User: The target is internalin A, and the binder is a small designed protein.
Target: MKTLVLSVNKINDISPLSNLTQLIRLDVGDNNISDISSLSNLTQLADLNLEANKVSDISPLSTLTQLTKLKLGANEIRDIGALFALTQLTVLDLRYNPIEQKICPLANQSICEF
Starting binder: QEKYTLEDLLDYAKALRELAKKNDYPPKEDDEEENFKIFLEELSELFKSGFFDKDLLLQLIQNFFKENYKDFNIEFIIDQ

Backbone model:
């Protein structure tokens, strides 16, 4: 399995990635990303690392129902309701976010790390 | 097993080039556009030859960007 790693750059515009619809694993941690709307087309993603960015609106992630690993730590996320549909998650890192209600949206509550 | 078509490889290279441009990663040389076109032609020929491991072709994409763009970190990591 292959991971495209773009971590530790100064990326803020990931719109060019929206056409890589066969992508399974993407690491864009440690960048300057705030707008993740382009990720909503990457529906084959199983692993996504967005750690240490500037993300607040995670609604584009609601279409990524194949995700098994999602790292969202150290962002600006307040509302995690969009994660409700991600029932295949086995890893969900939400640490270091200003989450308003730290209530895991998944059936297995132990998956959520706050 | 068959994770990459030629189209997939070309799409990776083209997307990474646009990513560099949109995020202000300047190419090292003024002739980057011509060099990229030549690289895509070479990548296509290598793929069609059938002699090269597809993972090696991903590494060639990685190396093109390392050689032609300053401070733009790209890596394809292969799980064992």
């Amino acid at each position: 399995m292959k991971t495209l790693v773009l971590s530790v750059n100064k990326i803020n515009d990931i719109s060019p990635l929206s056409n890589l619809t066969q992508l399974i694993r993407l690491d864009v941690g440690d960048n300057n990303i705030s707008d993740i709307s382009s990720l909503s087309n990457l529906t084959q993603l199983a692993d996504l690392n967005l750690e240490a960015n500037k993300v607040s609106d995670i609604s584009p992630l609601s279409t990524l129902t194949q995700l098994t690993k999602l790292k969202l730590g150290a962002n600006e996320i307040r509302d995690i309701g969009a994660l409700f549909a991600l029932t295949q998650l086995t890893v969900l890192d939400l640490r270091y976010n200003p989450i308003e209600q730290k209530i895991c949206p998944l059936a297995n509550q132990s998956i959520c790390e706050f | 097993q068959e994770k990459y078509t030629l189209e997939d490889l070309l799409d990776y290279a083209k997307a990474l080039r646009e990513l560099a441009k949109k995020n202000d990663y300047p190419p090292k040389e003024d002739d980057e556009e011509e060099n990229f076109k030549i690289f895509l032609e070479e990548l296509s020929e290598l793929f069609k030859s059938g002699f090269f491991d597809k993972d090696l072709l991903l590494q060639l994409i990685q190396n093109f960007f390392k050689e032609n763009y300053k401070d733009f970190n790209i890596e394809f990591i292969i799980d064992q």
All structures and binding effects discussed here are computer predictions, not measurements. The first variant combines three mutations in the binder: alanine 15 to tryptophan, phenylalanine 72 to serine and isoleucine 74 to phenylalanine. Ala15, on helix 1, packs against the target's Leu20. Phe72, in a loop, grazes the target's Asn9 and Ile11, and Ile74 rests on its Leu6. Is this variant predicted to bind the target more strongly?

Model: No, it is predicted to bind much more weakly, so the starting design remains the incumbent. The model finds no trustworthy placement for the variant, which leaves no new contacts to read. One possible reason is bulk: tryptophan is far larger than the alanine that sat against Leu20. The three mutations can't be separated, though.

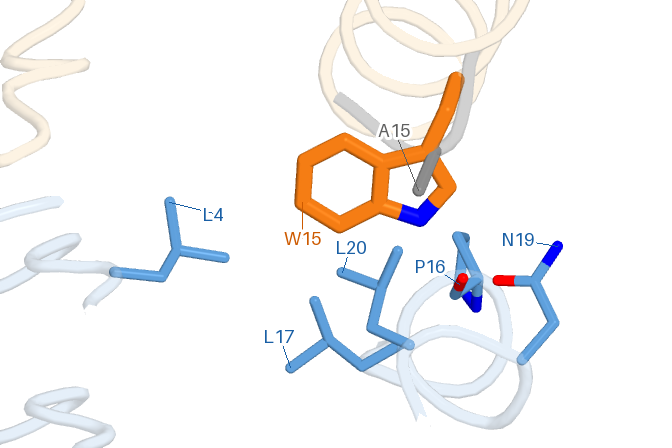
Alanine 15 to tryptophan, with the old side chain in gray, the new one in orange and target residues in blue, including Leu20, Pro16 and Leu17. These views use one predicted model apiece and draw its polar contacts as dashes; the text counts only contacts that most of the models share.

User: Now leucine 58 to asparagine, aspartate 71 to glutamate and aspartate 79 to asparagine. Leu58, on helix 3, packs on the target's Lys2, and Asp71 grazes its Asn9. Asp79, near the binder's end, pairs with Met1 through its backbone and forms a salt bridge with Arg25. Does this give the binder better predicted affinity than the incumbent has?

Model: No, poorer predicted affinity. Asn58 has no steady contact, Glu71 only brushes Asn9 and Lys10, and Asn79 only brushes Thr3 and Arg25. The binder's Tyr4 and Asp55 also lose their contacts with the target's Lys2. Asparagine is uncharged, so it can't keep the salt bridge to Arg25, which may be part of the cost.

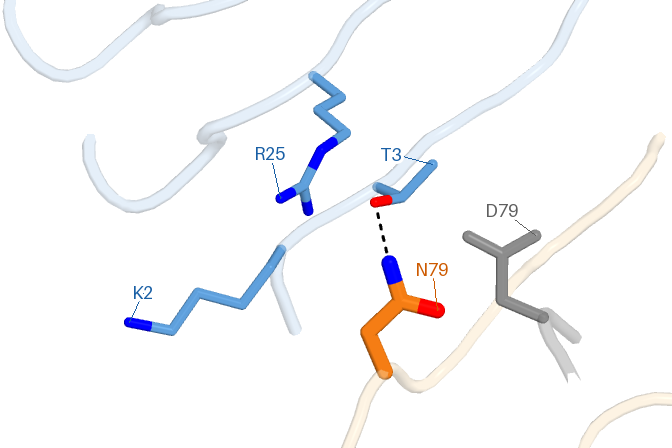
Aspartate 79 to asparagine, with the old binder laid onto the new pose, near the target's Lys2, Thr3 and Arg25.

User: Next, leucine 16 to alanine, tyrosine 25 to serine and leucine 58 to tryptophan. Leu16, on helix 1, packs on the target's Leu4. Tyr25's side chain hydrogen-bonds the backbone of the target's Lys10, and Leu58 packs on Lys2. Is the combination expected to be affinity-enhancing or affinity-reducing?

Model: It is expected to be strongly reducing. The predicted complex is too uncertain to show what the new residues touch. Alanine and serine are both much smaller than what they replace, so lost contact at positions 16 and 25 is a plausible cause, but tryptophan 58 could also contribute.

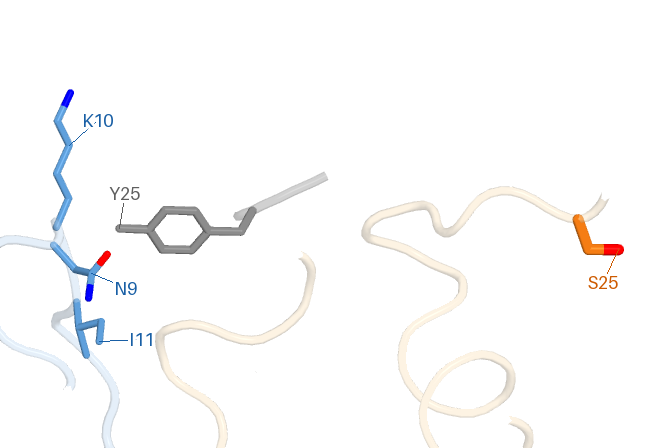
Tyrosine 25 to serine, with the variant laid onto the earlier design's pose, near the target's Asn9, Lys10 and Ile11.

User: What about lysine 37 to glutamate, asparagine 73 to arginine and isoleucine 74 to valine? Lys37, on helix 2, has no steady target contact. Asn73's side chain hydrogen-bonds Val8's backbone and Asn9 on the target, and its own backbone also bonds Asn9. Ile74 packs on Leu6. Can this be regarded as beneficial for engagement of the target?

Model: Yes, it is predicted to be beneficial, and all three mutations carry forward into a new incumbent. Arg73 keeps the side-chain bond to Val8's backbone and the backbone bond to Asn9, and now packs on Val8 too. Val74 stays on Leu6, Glu37 still touches nothing, and Tyr25 gains packing on Asn9 and Lys10. Arginine's longer side chain may explain the added packing, though the gain belongs to the set.

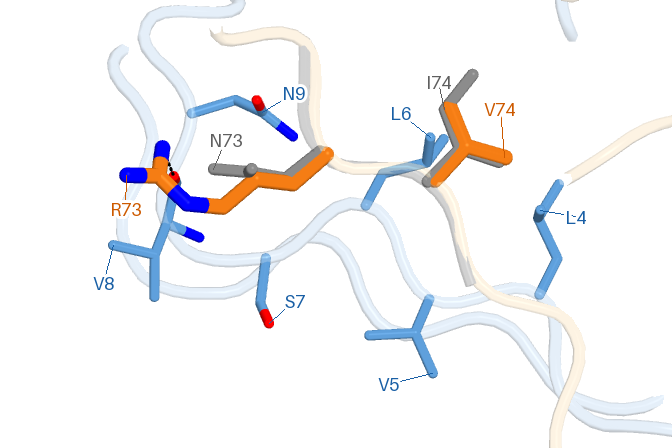
Asparagine 73 to arginine and isoleucine 74 to valine, near the target's Leu6, Val8 and Asn9.

User: On that incumbent, take leucine 16 to phenylalanine, leucine 19 to asparagine, arginine 73 to glutamate and glutamate 75 to glutamine. Leu16 packs on the target's Leu4, and Leu19 on Leu6, Ile11 and Pro16. Arg73 holds Val8 and Asn9, while Glu75 pairs backbone to backbone with Val5. Is this variant predicted to bind more strongly?

Model: No, it is predicted to bind far more weakly, and the incumbent stands. The model doesn't commit to a binding pose, so the new contacts are unknown. Polar asparagine is a poor match for the greasy surroundings of Leu19, which may matter here, but four changes arrive together.

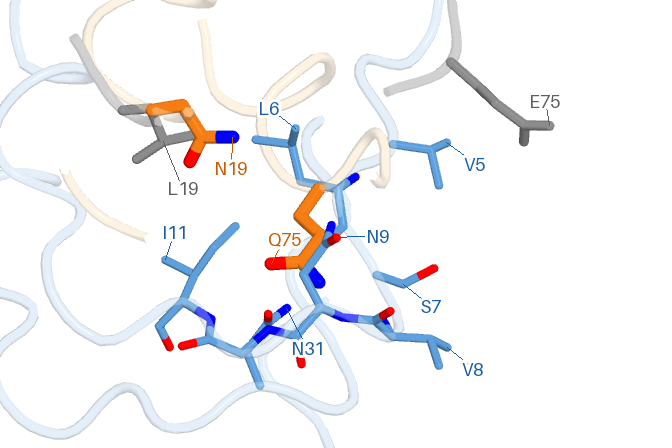
Leucine 19 to asparagine and glutamate 75 to glutamine, with the variant laid onto the earlier design's pose, near the target's Val5, Leu6 and Ile11.

User: Then glutamate 2 to lysine, tyrosine 25 to aspartate and phenylalanine 76 to leucine. Glu2 packs on the target's Met1 and hydrogen-bonds its backbone. Tyr25 packs on Asn9 and Lys10 and bonds Lys10's backbone. Phe76, on the binder's strand, packs on Leu4. Does this give better predicted affinity than the incumbent has?

Model: No, much poorer predicted affinity. The binder's new Lys2 packs on the target's Gln22 instead, Asp25 has no steady contact, and Leu76 touches Met1 and Leu4. Leu19 also drifts from Leu6 and Ile11 toward Leu17. Aspartate is smaller than tyrosine and has no ring, which may be why the contacts at position 25 vanish.

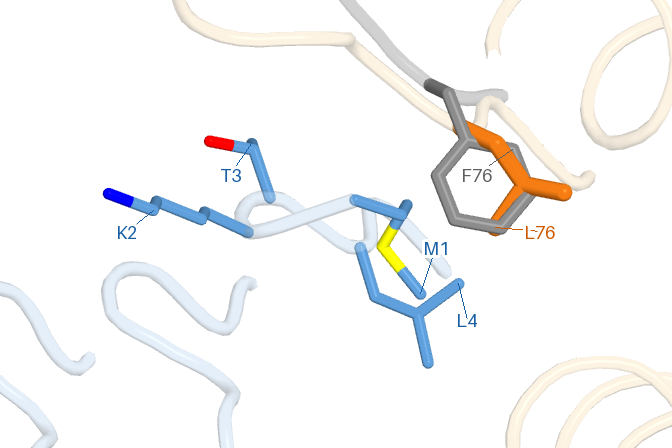
Phenylalanine 76 to leucine, near the target's Met1, Thr3 and Leu4.

User: Consider leucine 19 to valine, tyrosine 25 to glutamine and aspartate 79 to methionine. Leu19 still packs on the target's Leu6, Ile11 and Pro16, Tyr25 on Asn9 and Lys10 with its bond to Lys10's backbone, and Asp79 forms the salt bridge with Arg25. Is this expected to be enhancing or reducing?

Model: It is expected to be reducing. Val19 keeps Ile11 and Pro16 and adds Leu17, but loses Leu6. Gln25 bonds Asn9's backbone without the earlier packing, and Met79 pairs with Met1 through its backbone but gives up Arg25. The shorter valine and the missing aromatic ring may both cost something.

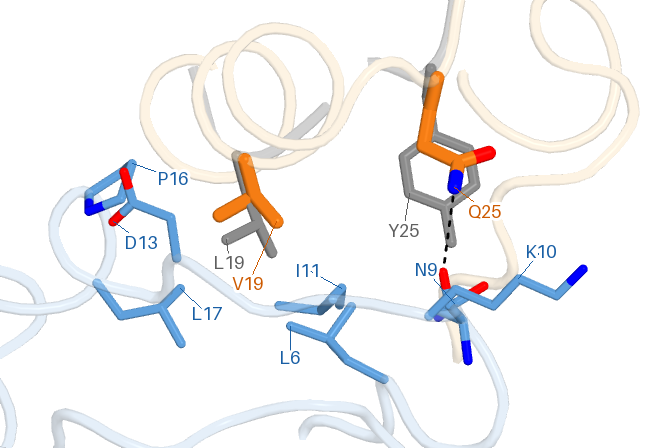
Leucine 19 to valine and tyrosine 25 to glutamine, near the target's Leu6, Asn9, Lys10 and Ile11.

User: Now alanine 15 to glutamine, tyrosine 25 to phenylalanine and glutamate 75 to alanine. Ala15 packs on the target's Leu20, Tyr25 has its packing and its bond to Lys10's backbone, and Glu75 pairs with Val5. Can this be regarded as beneficial for engagement?

Model: No, it is predicted to be detrimental, despite some added packing. Gln15 touches Pro16, Asn19 and Leu20, and Phe25 packs on Asn9, Lys10 and Ile11. Ala75 keeps the backbone pairing with Val5. What clearly disappears is the hydrogen bond from position 25, since phenylalanine lacks tyrosine's hydroxyl. That may outweigh the extra contact.

User: Take aspartate 8 to glutamate, isoleucine 77 to threonine, isoleucine 78 to valine and aspartate 79 to threonine. Asp8, on helix 1, grazes the target's Gln22. Ile77 pairs with Thr3's backbone and packs on Val5, Ile78 packs on Lys2, and Asp79 holds Arg25. Is this variant predicted to bind more strongly?

Model: Yes, it is predicted to bind more strongly, so all four mutations join the incumbent. Glu8 now packs on Gln22. Thr77 keeps the backbone pairing but not Val5, Val78 stays on Lys2, and Thr79 hydrogen-bonds and packs on Thr3. Two salt bridges go: Asp79's to Arg25 and Asp55's to Lys2. The contacts don't fully explain the gain, though glutamate's extra length may help it reach Gln22.

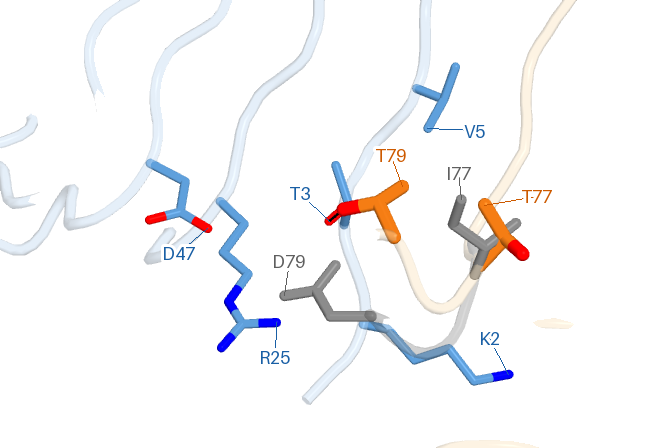
Aspartate 79 to threonine and isoleucine 77 to threonine, near the target's Thr3, Val5 and Arg25.

User: With that incumbent, try tyrosine 12 to valine, tyrosine 25 to phenylalanine and phenylalanine 72 to leucine. Tyr12, on helix 1, packs on the target's Leu20 and Leu23. Tyr25 bonds Lys10's backbone, and Phe72 grazes Asn9 and Ile11. Does this give better predicted affinity?

Model: No, much poorer predicted affinity. Val12 barely reaches Leu20, and Leu72 only grazes Asn9. Phe25 packs on Asn9 and Ile11 but loses the hydrogen bond, and Arg73 slips off Val8. Valine's smaller size probably accounts for the thinner contact at position 12.

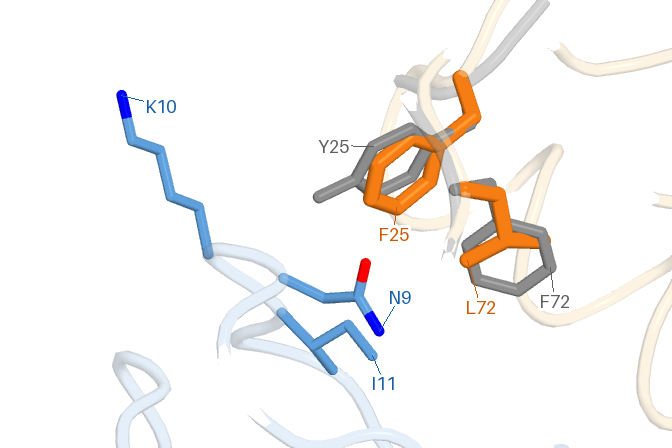
Tyrosine 25 to phenylalanine and phenylalanine 72 to leucine, near the target's Asn9, Lys10 and Ile11.

User: How about glutamate 2 to arginine, lysine 22 to leucine, aspartate 55 to proline and arginine 73 to tyrosine? Glu2 now only grazes the target's Met1. Lys22 packs on Asp13 and Pro16, and Asp55 on Lys2. Arg73 bonds Val8's backbone, packs on Val8 and Asn9, and bonds Asn9 through its own backbone. Is this expected to be enhancing or reducing?

Model: It is expected to be reducing. Leu22 and Pro55 keep the same neighbors, while Arg2 has no steady contact. Tyr73 retains Asn9 but loses both the bond and the packing at Val8. That loss is the clearest change, so it may contribute, as may the removal of charge at positions 22 and 55.

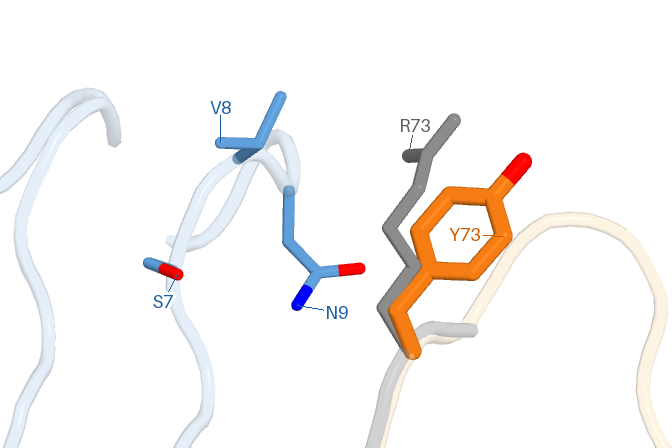
Arginine 73 to tyrosine, near the target's Ser7, Val8 and Asn9.

User: Then aspartate 55 to isoleucine, aspartate 71 to proline and glutamate 75 to arginine. Asp55 packs on the target's Lys2, Asp71 grazes Asn9, and Glu75 pairs with Val5's backbone. Can this be regarded as beneficial for engagement?

Model: No, it is predicted to be strongly detrimental. Yet Ile55 still packs on Lys2, Pro71 still grazes Asn9, and Arg75 keeps its pairing and adds packing on Val5. Elsewhere, Leu16 loses Leu4. These contacts don't explain so large a drop.

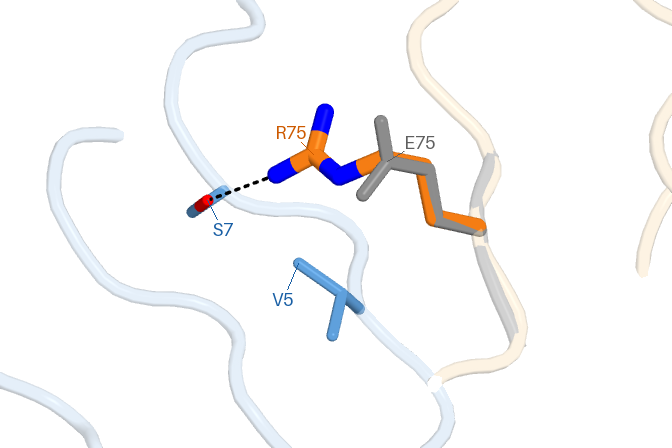
Glutamate 75 to arginine, near the target's Val5 and Ser7.

User: Next, lysine 22 to asparagine, valine 74 to alanine, phenylalanine 76 to isoleucine and threonine 77 to glutamate. Lys22 packs on the target's Asp13 and Pro16, Val74 on Leu6 and Phe76 on Leu4. Thr77 pairs with Thr3's backbone. Is this variant predicted to bind more strongly?

Model: No, it is predicted to bind much more weakly. Asn22 hydrogen-bonds Asp13 but leaves Pro16, Ala74 merely grazes Val5 and Leu6, and Ile76 grazes Thr3 and Leu4. Glu77 keeps its pairing and packs on Thr3, while Thr79 loses its hydrogen bond there. The smaller side chains at 74 and 76 probably fill less of the greasy surface.

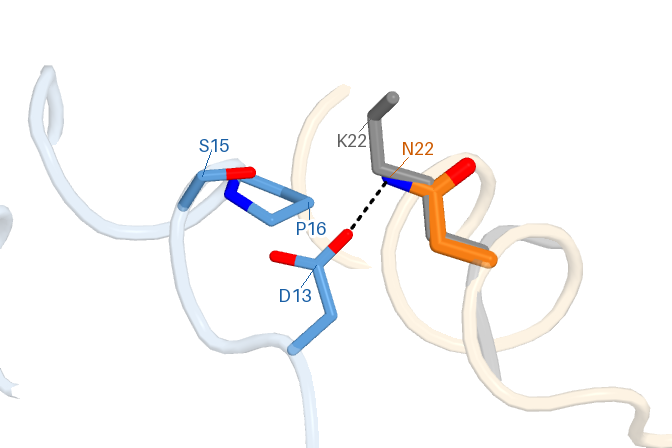
Lysine 22 to asparagine, near the target's Asp13, Ser15 and Pro16.

User: What of tyrosine 25 to phenylalanine, lysine 66 to isoleucine and glutamate 75 to arginine? Tyr25 bonds the backbone of the target's Lys10, Lys66 on helix 3 has no steady contact, and Glu75 pairs with Val5. Does this give better predicted affinity than the incumbent has?

Model: No, poorer predicted affinity. Phe25 packs on Asn9 and Ile11, Arg75 keeps its pairing and packs on Val5, and Ile66 still touches nothing steadily. As before with phenylalanine 25, packing is present but the hydroxyl's hydrogen bond is gone, a plausible part of the cost.

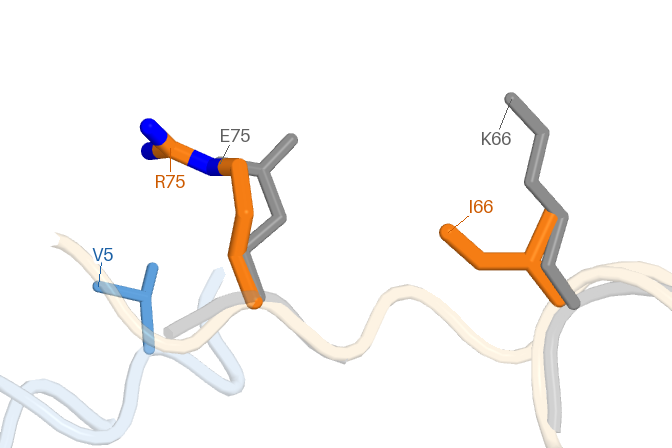
Glutamate 75 to arginine and lysine 66 to isoleucine, near the target's Val5.

User: Now glutamate 2 to valine, tyrosine 12 to leucine, phenylalanine 76 to isoleucine and valine 78 to glutamine. Glu2 grazes the target's Met1, Tyr12 packs on Leu20 and Leu23, Phe76 on Leu4 and Val78 on Lys2. Is this expected to be enhancing or reducing?

Model: It is expected to be reducing. Leu12 packs on Met1 and Leu20 but misses Leu23, Val2 has no steady contact, and Ile76 and Gln78 only graze their neighbors. Thr79's bond to Thr3 is lost as well. Replacing two aromatic rings with smaller side chains may explain some of the weaker packing.

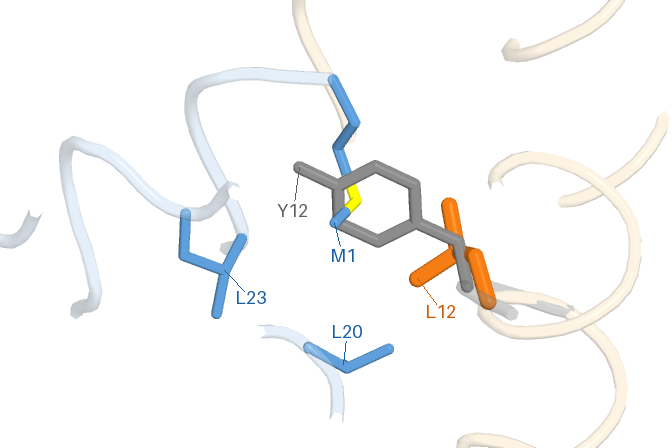
Tyrosine 12 to leucine, near the target's Met1, Leu20 and Leu23.

User: Consider aspartate 55 to glutamate, arginine 73 to serine and glutamate 75 to alanine. Asp55 packs on the target's Lys2, Arg73 holds Val8 and Asn9, and Glu75 pairs with Val5. Can this be regarded as beneficial for engagement?

Model: No, it is predicted to be detrimental. Glu55 still packs on Lys2 and Ala75 still pairs with Val5. Ser73 keeps only its backbone bond to Asn9, so everything arginine's side chain supplied is missing. Serine's short side chain is the likeliest reason.

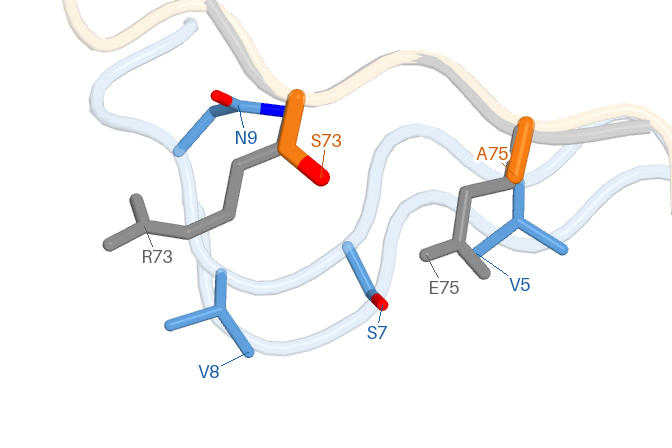
Arginine 73 to serine and glutamate 75 to alanine, near the target's Val5, Val8 and Asn9.

User: Then asparagine 23 to leucine, arginine 73 to lysine and valine 78 to isoleucine. Asn23, on helix 1, packs on the target's Ile11 and Asp13, and its side chain bonds the backbones of Asn12 and Asp13. Arg73 holds Val8 and Asn9, and Val78 packs on Lys2. Is this variant predicted to bind more strongly?

Model: No, it is predicted to bind more weakly. Lys73 keeps its hydrogen bonds and Val8 but loses packing on Asn9, and Ile78 only grazes Lys2. Leu23 packs on Asn9, Lys10 and Ile11, but a hydrocarbon side chain can't replace asparagine's hydrogen bonds, which may be the larger loss.

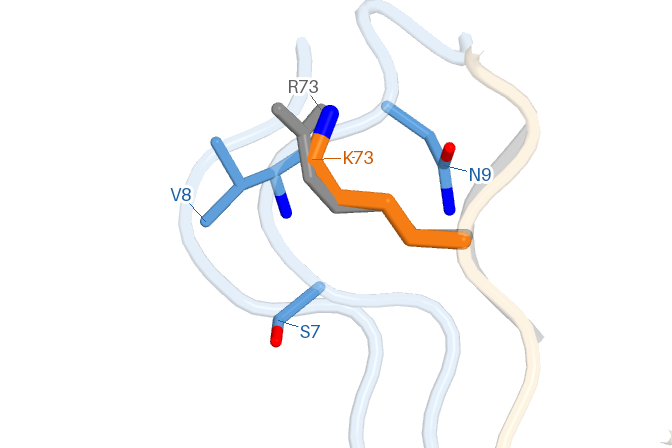
Arginine 73 to lysine, near the target's Ser7, Val8 and Asn9.

User: Take glutamate 2 to leucine, leucine 16 to tryptophan, arginine 73 to methionine and glutamate 75 to alanine. Glu2 grazes the target's Met1, Leu16 packs on Leu4 and Leu6, Arg73 holds Val8 and Asn9, and Glu75 pairs with Val5. Does this give better predicted affinity?

Model: No, much poorer predicted affinity. The modelled pose is unreliable, so its contacts can't be read. Tryptophan's bulk at position 16 and methionine's inability to make arginine's hydrogen bond are both possible causes.

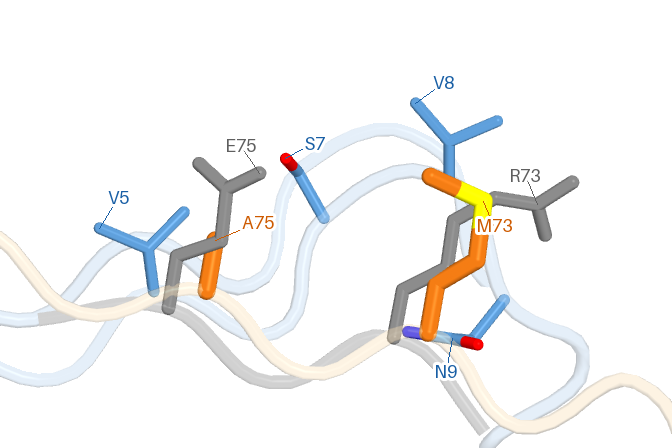
Arginine 73 to methionine and glutamate 75 to alanine, near the target's Val5, Val8 and Asn9.

User: And glutamate 2 to arginine, leucine 19 to tyrosine and lysine 22 to glycine? Glu2 grazes the target's Met1, Leu19 packs on Leu6, Ile11 and Pro16, and Lys22 on Asp13 and Pro16. Is this expected to be enhancing or reducing?

Model: It is expected to be strongly reducing, again without a dependable pose. Glycine has no side chain to cover Asp13 and Pro16, and tyrosine is bulkier than leucine, so either could contribute.

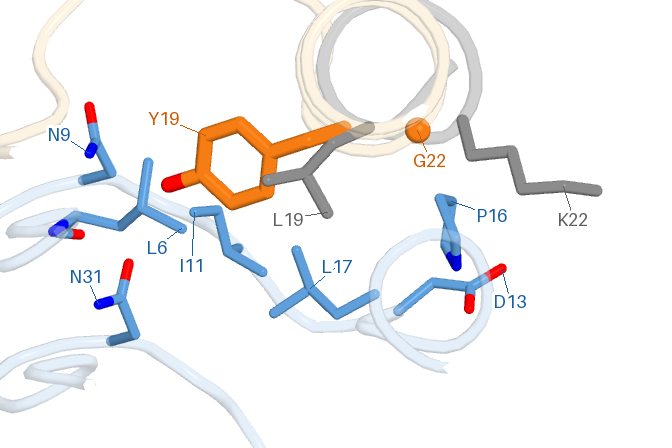
Leucine 19 to tyrosine and lysine 22 to glycine, with the variant laid onto the earlier design's pose, near the target's Leu6, Ile11, Asp13 and Pro16.

User: Which design is best overall, and what does this target want from a binder?

Model: The best is the incumbent carrying glutamate 8, glutamate 37, arginine 73, valine 74, threonine 77, valine 78 and threonine 79. It is predicted to bind far better than the starting design.
Best design: QEKYTLEELLDYAKALRELAKKNDYPPKEDDEEENFEIFLEELSELFKSGFFDKDLLLQLIQNFFKENYKDFRVEFTVTQ

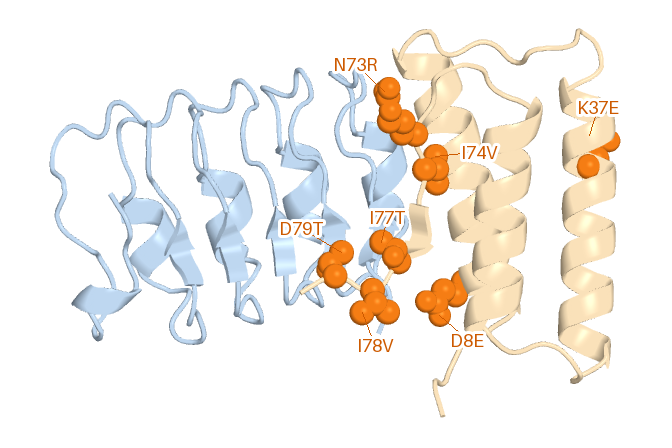
The whole complex, with the target in pale blue, the binder in pale orange and the side chains that differ from the start as orange spheres.

Every variant changes several residues at once, so these lessons are what the predictions favor, not proof about single positions.

Helix 1 should offer a fitted, mostly greasy face. Leu16 and Leu19 cover the target's Leu4, Leu6, Ile11 and Pro16, and every replacement tried there, smaller, larger or polar, comes in a weaker variant. Tyr12 suits Leu20 and Leu23, and small Ala15 sits against Leu20. At the helix's far end, Lys22 covers Asp13 and Pro16, while Asn23 supplies hydrogen bonds to the target's backbone.

Position 25 favors tyrosine, which offers both a ring and a hydroxyl. Phenylalanine keeps the packing but loses the hydrogen bond, and all its variants are predicted to be weaker.

Along the closing strand and its flanks, backbone pairing with Thr3 and Val5 needs support from side chains. Arginine is favored at 73, where it reaches Val8 and Asn9, valine at 74 against Leu6, and phenylalanine at 76 against Leu4. Threonine at 77 and 79 and valine at 78 belong to the best design, but their separate contributions are unknown. So is the role of Glu75's side chain, since the pairing survives its change to alanine or arginine.

Avoid shrinking the greasy contacts, forcing in bulk at 15 or 16, or trading away the hydrogen bonds of Tyr25, Asn23 and Arg73. Extra packing alone is no guarantee: several variants gain contacts and are still predicted to bind more weakly.